An aspartate sits on one helix of the target, its charged side chain right beside a patch of leucines and phenylalanines. The target is an HPt domain-containing protein from Chitinophaga, possibly a single domain of it, and the binder is a nanobody. All structures and binding changes here come from a model that predicts and rates interfaces, with nothing measured.

Target sequence: MNHEPVFEFSEHFDGEFLRQLFDGNLEHVIALFEDLYQTIPELLRAIRDDMASADWINAATKVHQLKSTVKFILKSNHPEELRRMEHQLYHIIQPLPLSDTPTISREASNIIADFHRIHLEILAARQFVLAEINRMRIYLSHPQRRH

Starting binder: QVQLVESGGGLVQAGGSLRLSCAVSGRTLDFYPMGWFRQAPGKEREFVAGISYAGRNTYVADSAKGRFTISRDNAKNSVYLQMDSLKPEDTALYYCAASDNLILLFKQLGGNLDYWGQGTQVTVSS

Modelled complex:
Amino acid sequence: MNHEPVFEFSEHFDGEFLRQLFDGNLEHVIALFEDLYQTIPELLRAIRDDMASADWINAATKVHQLKSTVKFILKSNHPEELRRMEHQLYHIIQPLPLSDTPTISREASNIIADFHRIHLEILAARQFVLAEINRMRIYLSHPQRRH
Amino acid sequence: QVQLVESGGGLVQAGGSLRLSCAVSGRTLDFYPMGWFRQAPGKEREFVAGISYAGRNTYVADSAKGRFTISRDNAKNSVYLQMDSLKPEDTALYYCAASDNLILLFKQLGGNLDYWGQGTQVTVSS
């Protein structure tokens, strides 16, 4: 029997999707994961900064991008939470009378607090990406791959 | 709302060079991977080159490898395709495209990207 072991993605990832998408080329998956590891914190900080400057339109755009990216990679409920947040941000953007300024401030404060929690949760989940990169590299360097 | 506008196409002799530009107008695309695709008459649209948001990763199709270079200037909201050593086979309508997804999967996705330009014609004569 000359079967070599197949790399098994950890439970945090959709391994069947990733194998199909990259046609079994783990080097391509490593390159993807390395780019995500670097890019996700940048996107999270950019959303935080947009919210701090009351740039709700740009914040909503970036929340949409974060939702789309996380949906492709991780098994989590974050895409649904980010979809709801995107909707909330567009609600703030709608024109309101000036007399509703305190209501907008309270709604914005709630969105910012929710994003802070999601921010920390995604940063924690990001460590699964780093660990998986290391697992893939170890798998590719294993002497069994040289038979 | 968000528009991708290609420019720089034209007629060039085989062996020549062209530089295509793709400018984003409307909303700023701060975190968008970008790519170039092309379609010759009677053929399916095919991937040419892609670049990640920060430019850390680029991919170039095998048919263009060593001849085409993709780059970006996020301060100008623009992406470029430098095309050298052009061949008549490179004759096509060239499209700029962008994805909401930060994953650089342009080749694997087969051109199912979220935003497209109208295209710029490149014609390479013998």

Numbering is sequential along each chain, with no antibody scheme. That aspartate, target Asp35, starts out held by binder Arg56 and Asn57 in the CDR2 loop. In CDR1, binder Phe31 lies against target Glu42, Leu43, Ala46 and Lys62. In CDR3, binder Ile103 and Leu105 cover the hydrophobic patch. This design is the first running best.

## Candidate 1

What happens when the binder changes tyrosine 53 to lysine, isoleucine 103 to leucine and glutamine 108 to leucine?

Prediction: The edits are expected to reduce affinity. The old side chains touch target Thr39, the patch around Phe72, and Leu21, respectively. The model cannot place the new binder reliably, so contacts offer no explanation.

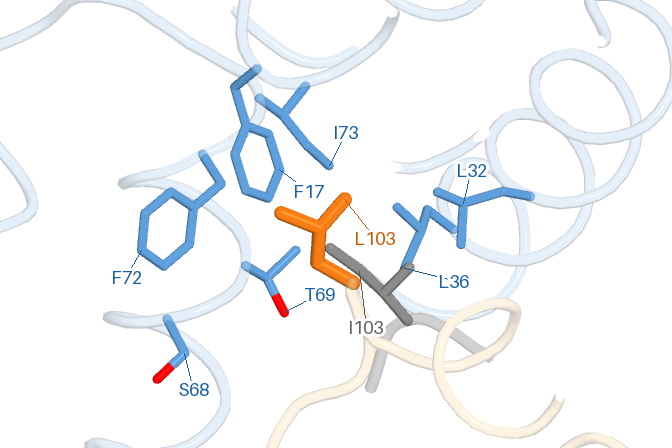
Isoleucine 103 to leucine near target Leu32, Leu36 and Phe72, with the old side chain gray, the new one orange and target residues blue. Here and below, any dashes link polar atoms that lie close in one sampled model; the text goes by what most predictions agree on, which may be fewer bonds.

## Candidate 2

What about asparagine 101 to histidine with isoleucine 103 to lysine?

Prediction: This candidate is inferior to the start by the score. The pose shifts, and binder His101 keeps target Phe72 but loses Ser68. Binder Lys103 gives up all of isoleucine's contacts, probably because a charge suits that greasy surface poorly.

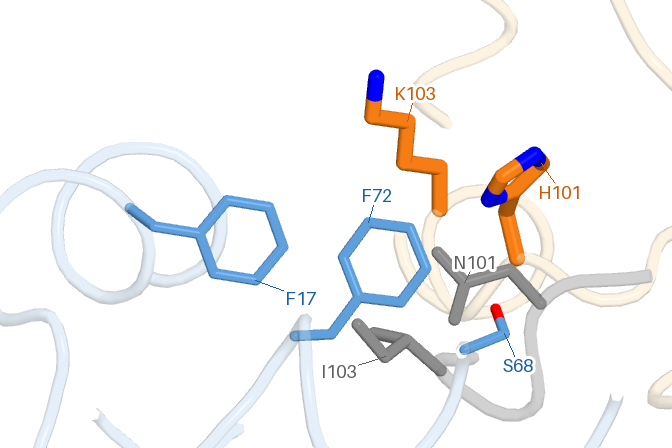
Isoleucine 103 to lysine and asparagine 101 to histidine near target Ser68 and Phe72, with the old binder laid onto the new pose.

## Candidate 3

How do phenylalanine 31 to methionine, tyrosine 32 to tryptophan and leucine 105 to proline fare?

Prediction: They are expected to hurt, so the start remains the running best. Binder Trp32 adds a hydrogen bond to target Gln65, but binder Met31 loses target Ala46, and binder Pro105 leaves target Leu21 and Phe22. The lost packing may outweigh the gains.

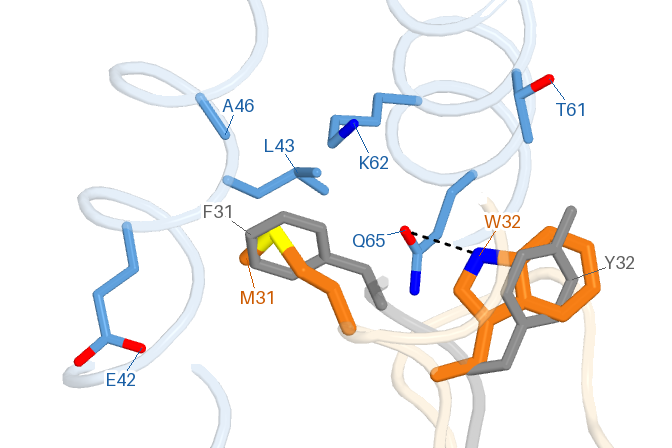
Phenylalanine 31 to methionine and tyrosine 32 to tryptophan near target Leu43, Thr61 and Gln65.

## Candidate 4

What follows from arginine 56 to lysine, asparagine 57 to phenylalanine and phenylalanine 106 to isoleucine?

Prediction: Predicted affinity is far higher, and this becomes the running best. In a shifted pose, binder Lys56 hydrogen-bonds to target Gln38 and drops arginine's salt bridges. Binder Phe57 trades a hydrogen bond with target Asp35 for packing across Phe22, Ala31, Leu32 and Asp35, while binder Ser52 takes over bonding to the aspartate. Binder Ile106 reaches target Phe22, whereas phenylalanine had no stable partner. Burying more nonpolar surface is a likely cause, though no edit is isolated.

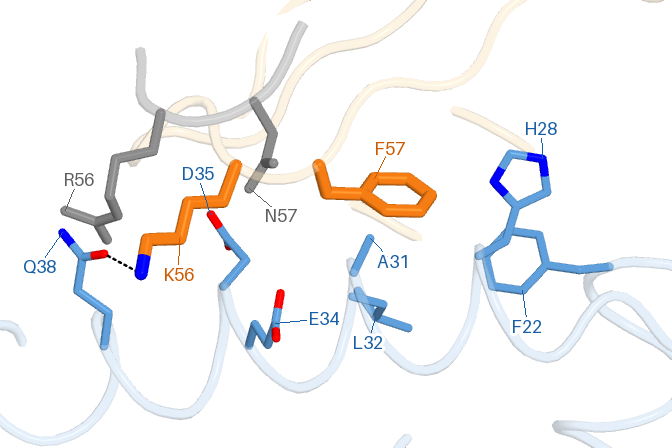
Arginine 56 to lysine and asparagine 57 to phenylalanine near target Phe22, Leu32, Asp35 and Gln38.

## Candidate 5

What comes of phenylalanine 31 to valine, lysine 56 to glutamate and leucine 109 to valine?

Prediction: The set is predicted to be strongly deleterious. No trustworthy pose emerges, so reasons are tentative. Binder Val31 may underfill the ring's place by target Leu43, and binder Glu56 may be repelled by target Glu34 and Asp35.

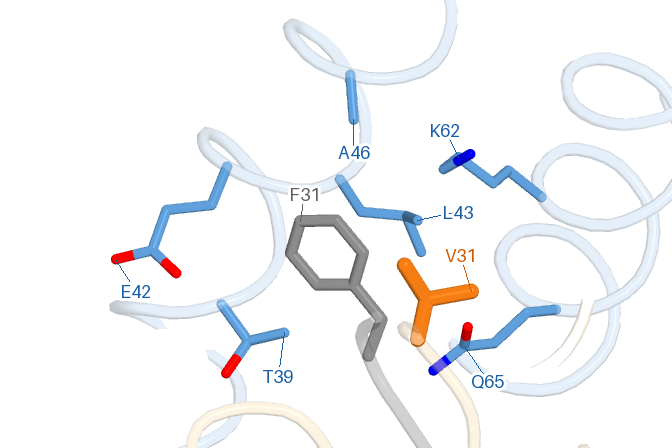
Phenylalanine 31 to valine near target Glu42, Leu43, Ala46 and Lys62.

## Candidate 6

And phenylalanine 31 to tyrosine, tyrosine 59 to methionine and asparagine 101 to valine?

Prediction: These are predicted to be neutral and are not kept. Binder Tyr31 preserves phenylalanine's contacts, suggesting either ring fits. Binder Met59 loses target Phe22 and binder Val101 loses target Phe72, perhaps offset by new CDR2 contacts with target Asp35 and Thr39.

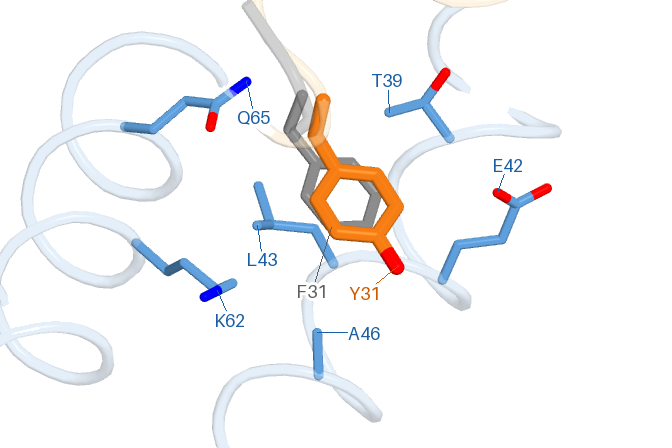
Phenylalanine 31 to tyrosine near target Leu43, Ala46 and Lys62.

## Candidate 7

What is the effect of arginine 27 to leucine, serine 52 to glycine and aspartate 100 to tyrosine?

Prediction: Predicted affinity is lower than for candidate 4. Binder Arg27 has little contact to lose, but binder Gly52 and Tyr100 forfeit side-chain hydrogen bonds to target Asp35 and His64, respectively. The tyrosine's new contacts with target Gln65 and Ser68 apparently do not compensate.

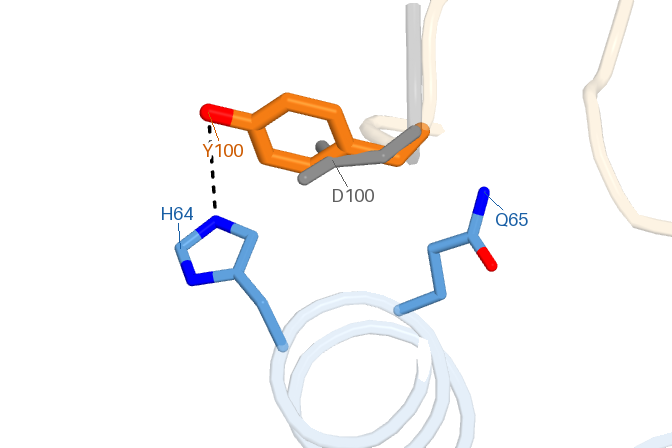
Aspartate 100 to tyrosine near target His64 and Gln65.

## Candidate 8

How does the binder respond to leucine 104 to phenylalanine and glutamine 108 to glycine?

Prediction: The pair is expected to enhance affinity and joins the running best. Neither position holds the target before or after, so direct contacts do not explain this. The effect may be indirect, since the backbone of binder Ala54 and Gly55 now hydrogen-bonds to target Asp35.

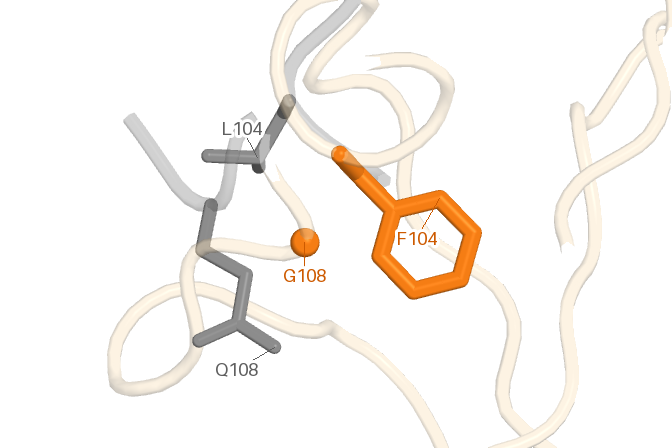
Leucine 104 to phenylalanine and glutamine 108 to glycine, with no target residue close enough to draw.

## Candidate 9

What about lysine 56 to glycine with phenylalanine 57 to tyrosine?

Prediction: The result is inferior by the score. Binder Gly56 keeps the backbone bond to target Asp35 but has no side chain to lay along target Glu34 and Gln38. Binder Tyr57 swaps target His28 for Asp35, from which binder Ala54 detaches. A looser fit around the aspartate may be responsible.

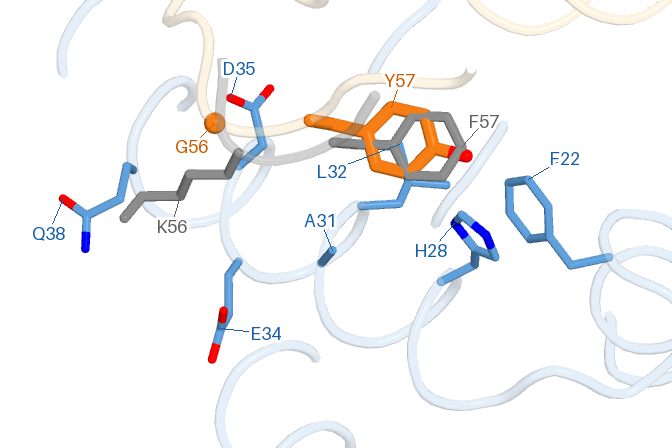
Phenylalanine 57 to tyrosine and lysine 56 to glycine near target His28, Glu34 and Asp35.

## Candidate 10

Where do tyrosine 53 to serine, aspartate 100 to threonine and isoleucine 106 to phenylalanine lead?

Prediction: Predicted affinity is far lower. Binder Ser53 gains hydrogen bonds to target Asp35 and Thr39, but binder Thr100 loses target His64 and Ser68. Binder Phe106 comes away from target Leu21 and Phe22, and binder Phe57 from target Phe22 and Leu32. Losing polar and hydrophobic anchors together could explain the size of the drop.

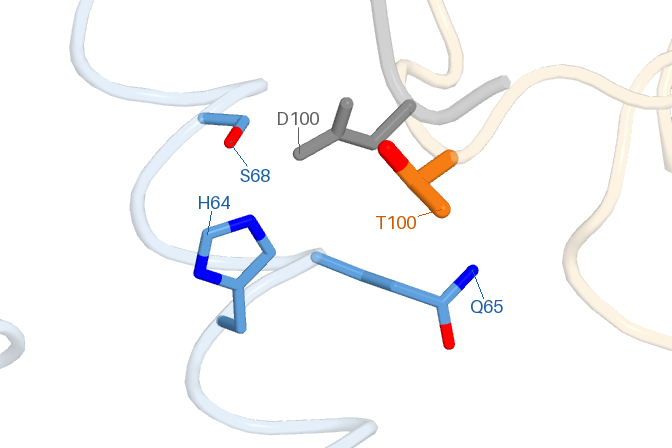
Aspartate 100 to threonine near target His64, Gln65 and Ser68.

## Candidate 11

What if the edits are phenylalanine 31 to leucine and leucine 102 to phenylalanine?

Prediction: This exchange is expected to hurt. Binder Phe102 extends to target Leu32, Leu36 and Thr69, but binder Leu31 no longer reaches target Thr39, Glu42 or Ala46. A ring seems more valuable at binder position 31.

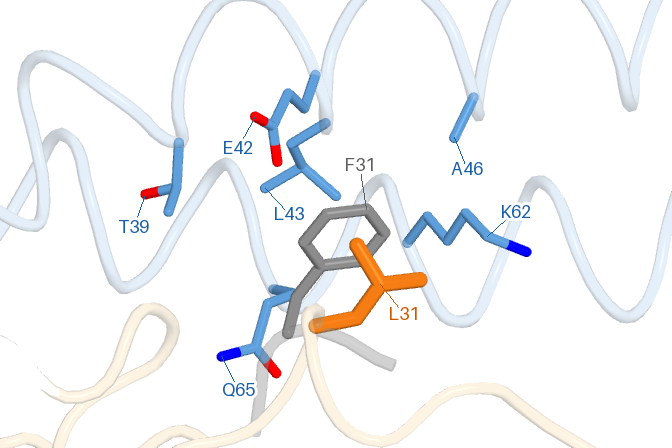
Phenylalanine 31 to leucine near target Glu42, Leu43 and Ala46.

## Candidate 12

How do tyrosine 32 to glutamate, tyrosine 53 to tryptophan and phenylalanine 57 to tyrosine fare?

Prediction: They are predicted to be deleterious. Binder Glu32 hydrogen-bonds to target Gln65 in place of packing there, while binder Phe31 loses its backbone bond to that residue. Binder Trp53 rests on target Thr39, and binder Tyr57 keeps the same partners. These modest changes leave the cause unclear.

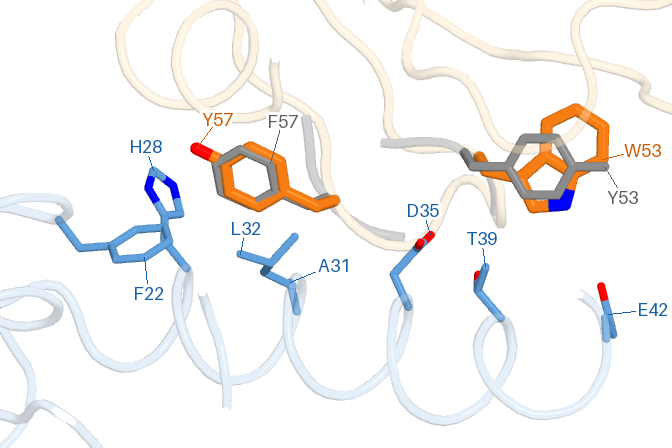
Phenylalanine 57 to tyrosine and tyrosine 53 to tryptophan near target Phe22, Leu32 and Thr39.

## Candidate 13

What happens with lysine 56 to isoleucine and aspartate 100 to serine?

Prediction: Predicted affinity is about unchanged, and candidate 8 stays the running best. Binder Ile56 still lies along target Glu34 and Asp35, and binder Ser100 retains hydrogen bonds to target His64 and Ser68. Packing and hydrogen bonding may matter more here than charge.

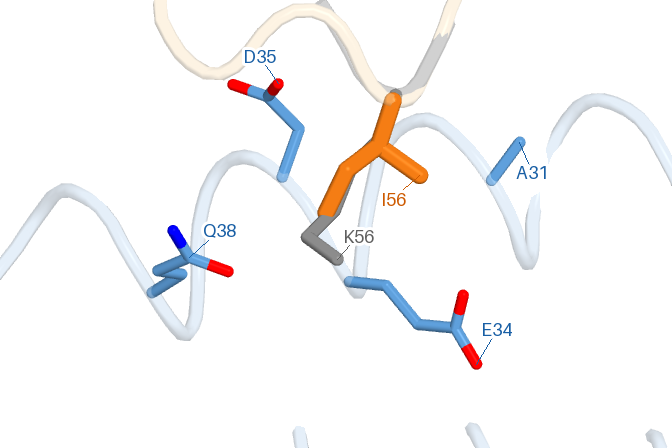
Lysine 56 to isoleucine near target Ala31, Glu34 and Asp35.

## Candidate 14

What comes of serine 99 to methionine, asparagine 101 to aspartate and glycine 111 to serine?

Prediction: This candidate is superior by the score and becomes the running best. Where asparagine had no lasting contact, binder Asp101 forms a salt bridge with target Lys71 and a hydrogen bond with Ser68. Binder Met99 only grazes target Gln65, and binder Ser111 stays clear. Elsewhere, binder Arg27 gains salt bridges to target Asp50 and Asp55. Charge pairing plausibly drives the gain, though the edits are not separated.

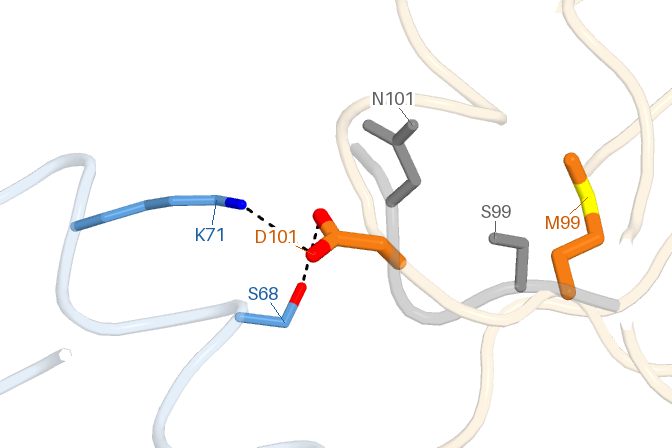
Asparagine 101 to aspartate and serine 99 to methionine near target Ser68 and Lys71.

## Candidate 15

What follows from methionine 99 to serine, aspartate 101 to glutamine and isoleucine 106 to phenylalanine?

Prediction: The edits are expected to reduce affinity. Binder Ser99 loses only a faint contact, but neutral Gln101 cannot keep the salt bridge to target Lys71. Binder Phe106 retains target Leu21 while losing Phe22, Leu32 and Phe72. The lost charge pair, the lost packing or both could be responsible.

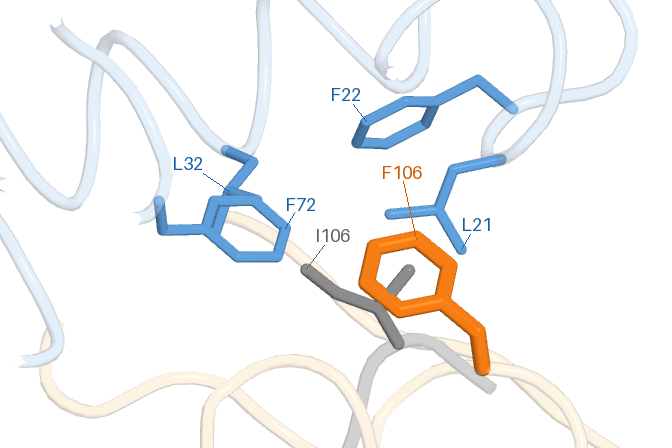
Isoleucine 106 to phenylalanine near target Leu21, Phe22, Leu32 and Phe72.

## What the target wants

The overall best is candidate 14, which also carries the edits of candidates 4 and 8. Its predicted affinity is far higher than the start's, and its interface is modelled with confidence.

Final binder: QVQLVESGGGLVQAGGSLRLSCAVSGRTLDFYPMGWFRQAPGKEREFVAGISYAGKFTYVADSAKGRFTISRDNAKNSVYLQMDSLKPEDTALYYCAAMDDLIFLIKGLGSNLDYWGQGTQVTVSS

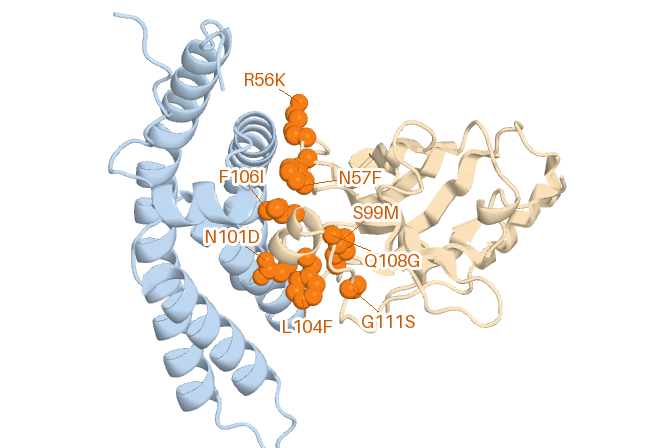
The whole final complex, with the target pale blue, the binder pale orange and side chains that differ from the start as orange spheres.

Because edits always come in groups, preferences at single positions are inferences. The predictions favor an aromatic ring at binder position 31, against target Leu43, Ala46 and Lys62. They also favor covering the patch around target Phe22, Leu32 and Phe72 with hydrophobic side chains, here binder Phe57, Leu102 and Ile106.

Among polar contacts, they favor surrounding target Asp35 with binder Ser52 and the backbone of positions 54 to 56, where a side chain that packs seems enough at 56. Binder position 100 suits aspartate or serine bonded to target His64, and binder position 101 suits an acid facing target Lys71. Binder Arg27 can pair with target Asp50 and Asp55.

The predictions disfavor designs with a nonaromatic residue at binder position 31, glycine at 52, glycine or glutamate at 56, tyrosine at 57, threonine or tyrosine at 100, lysine at 103 or phenylalanine at 106.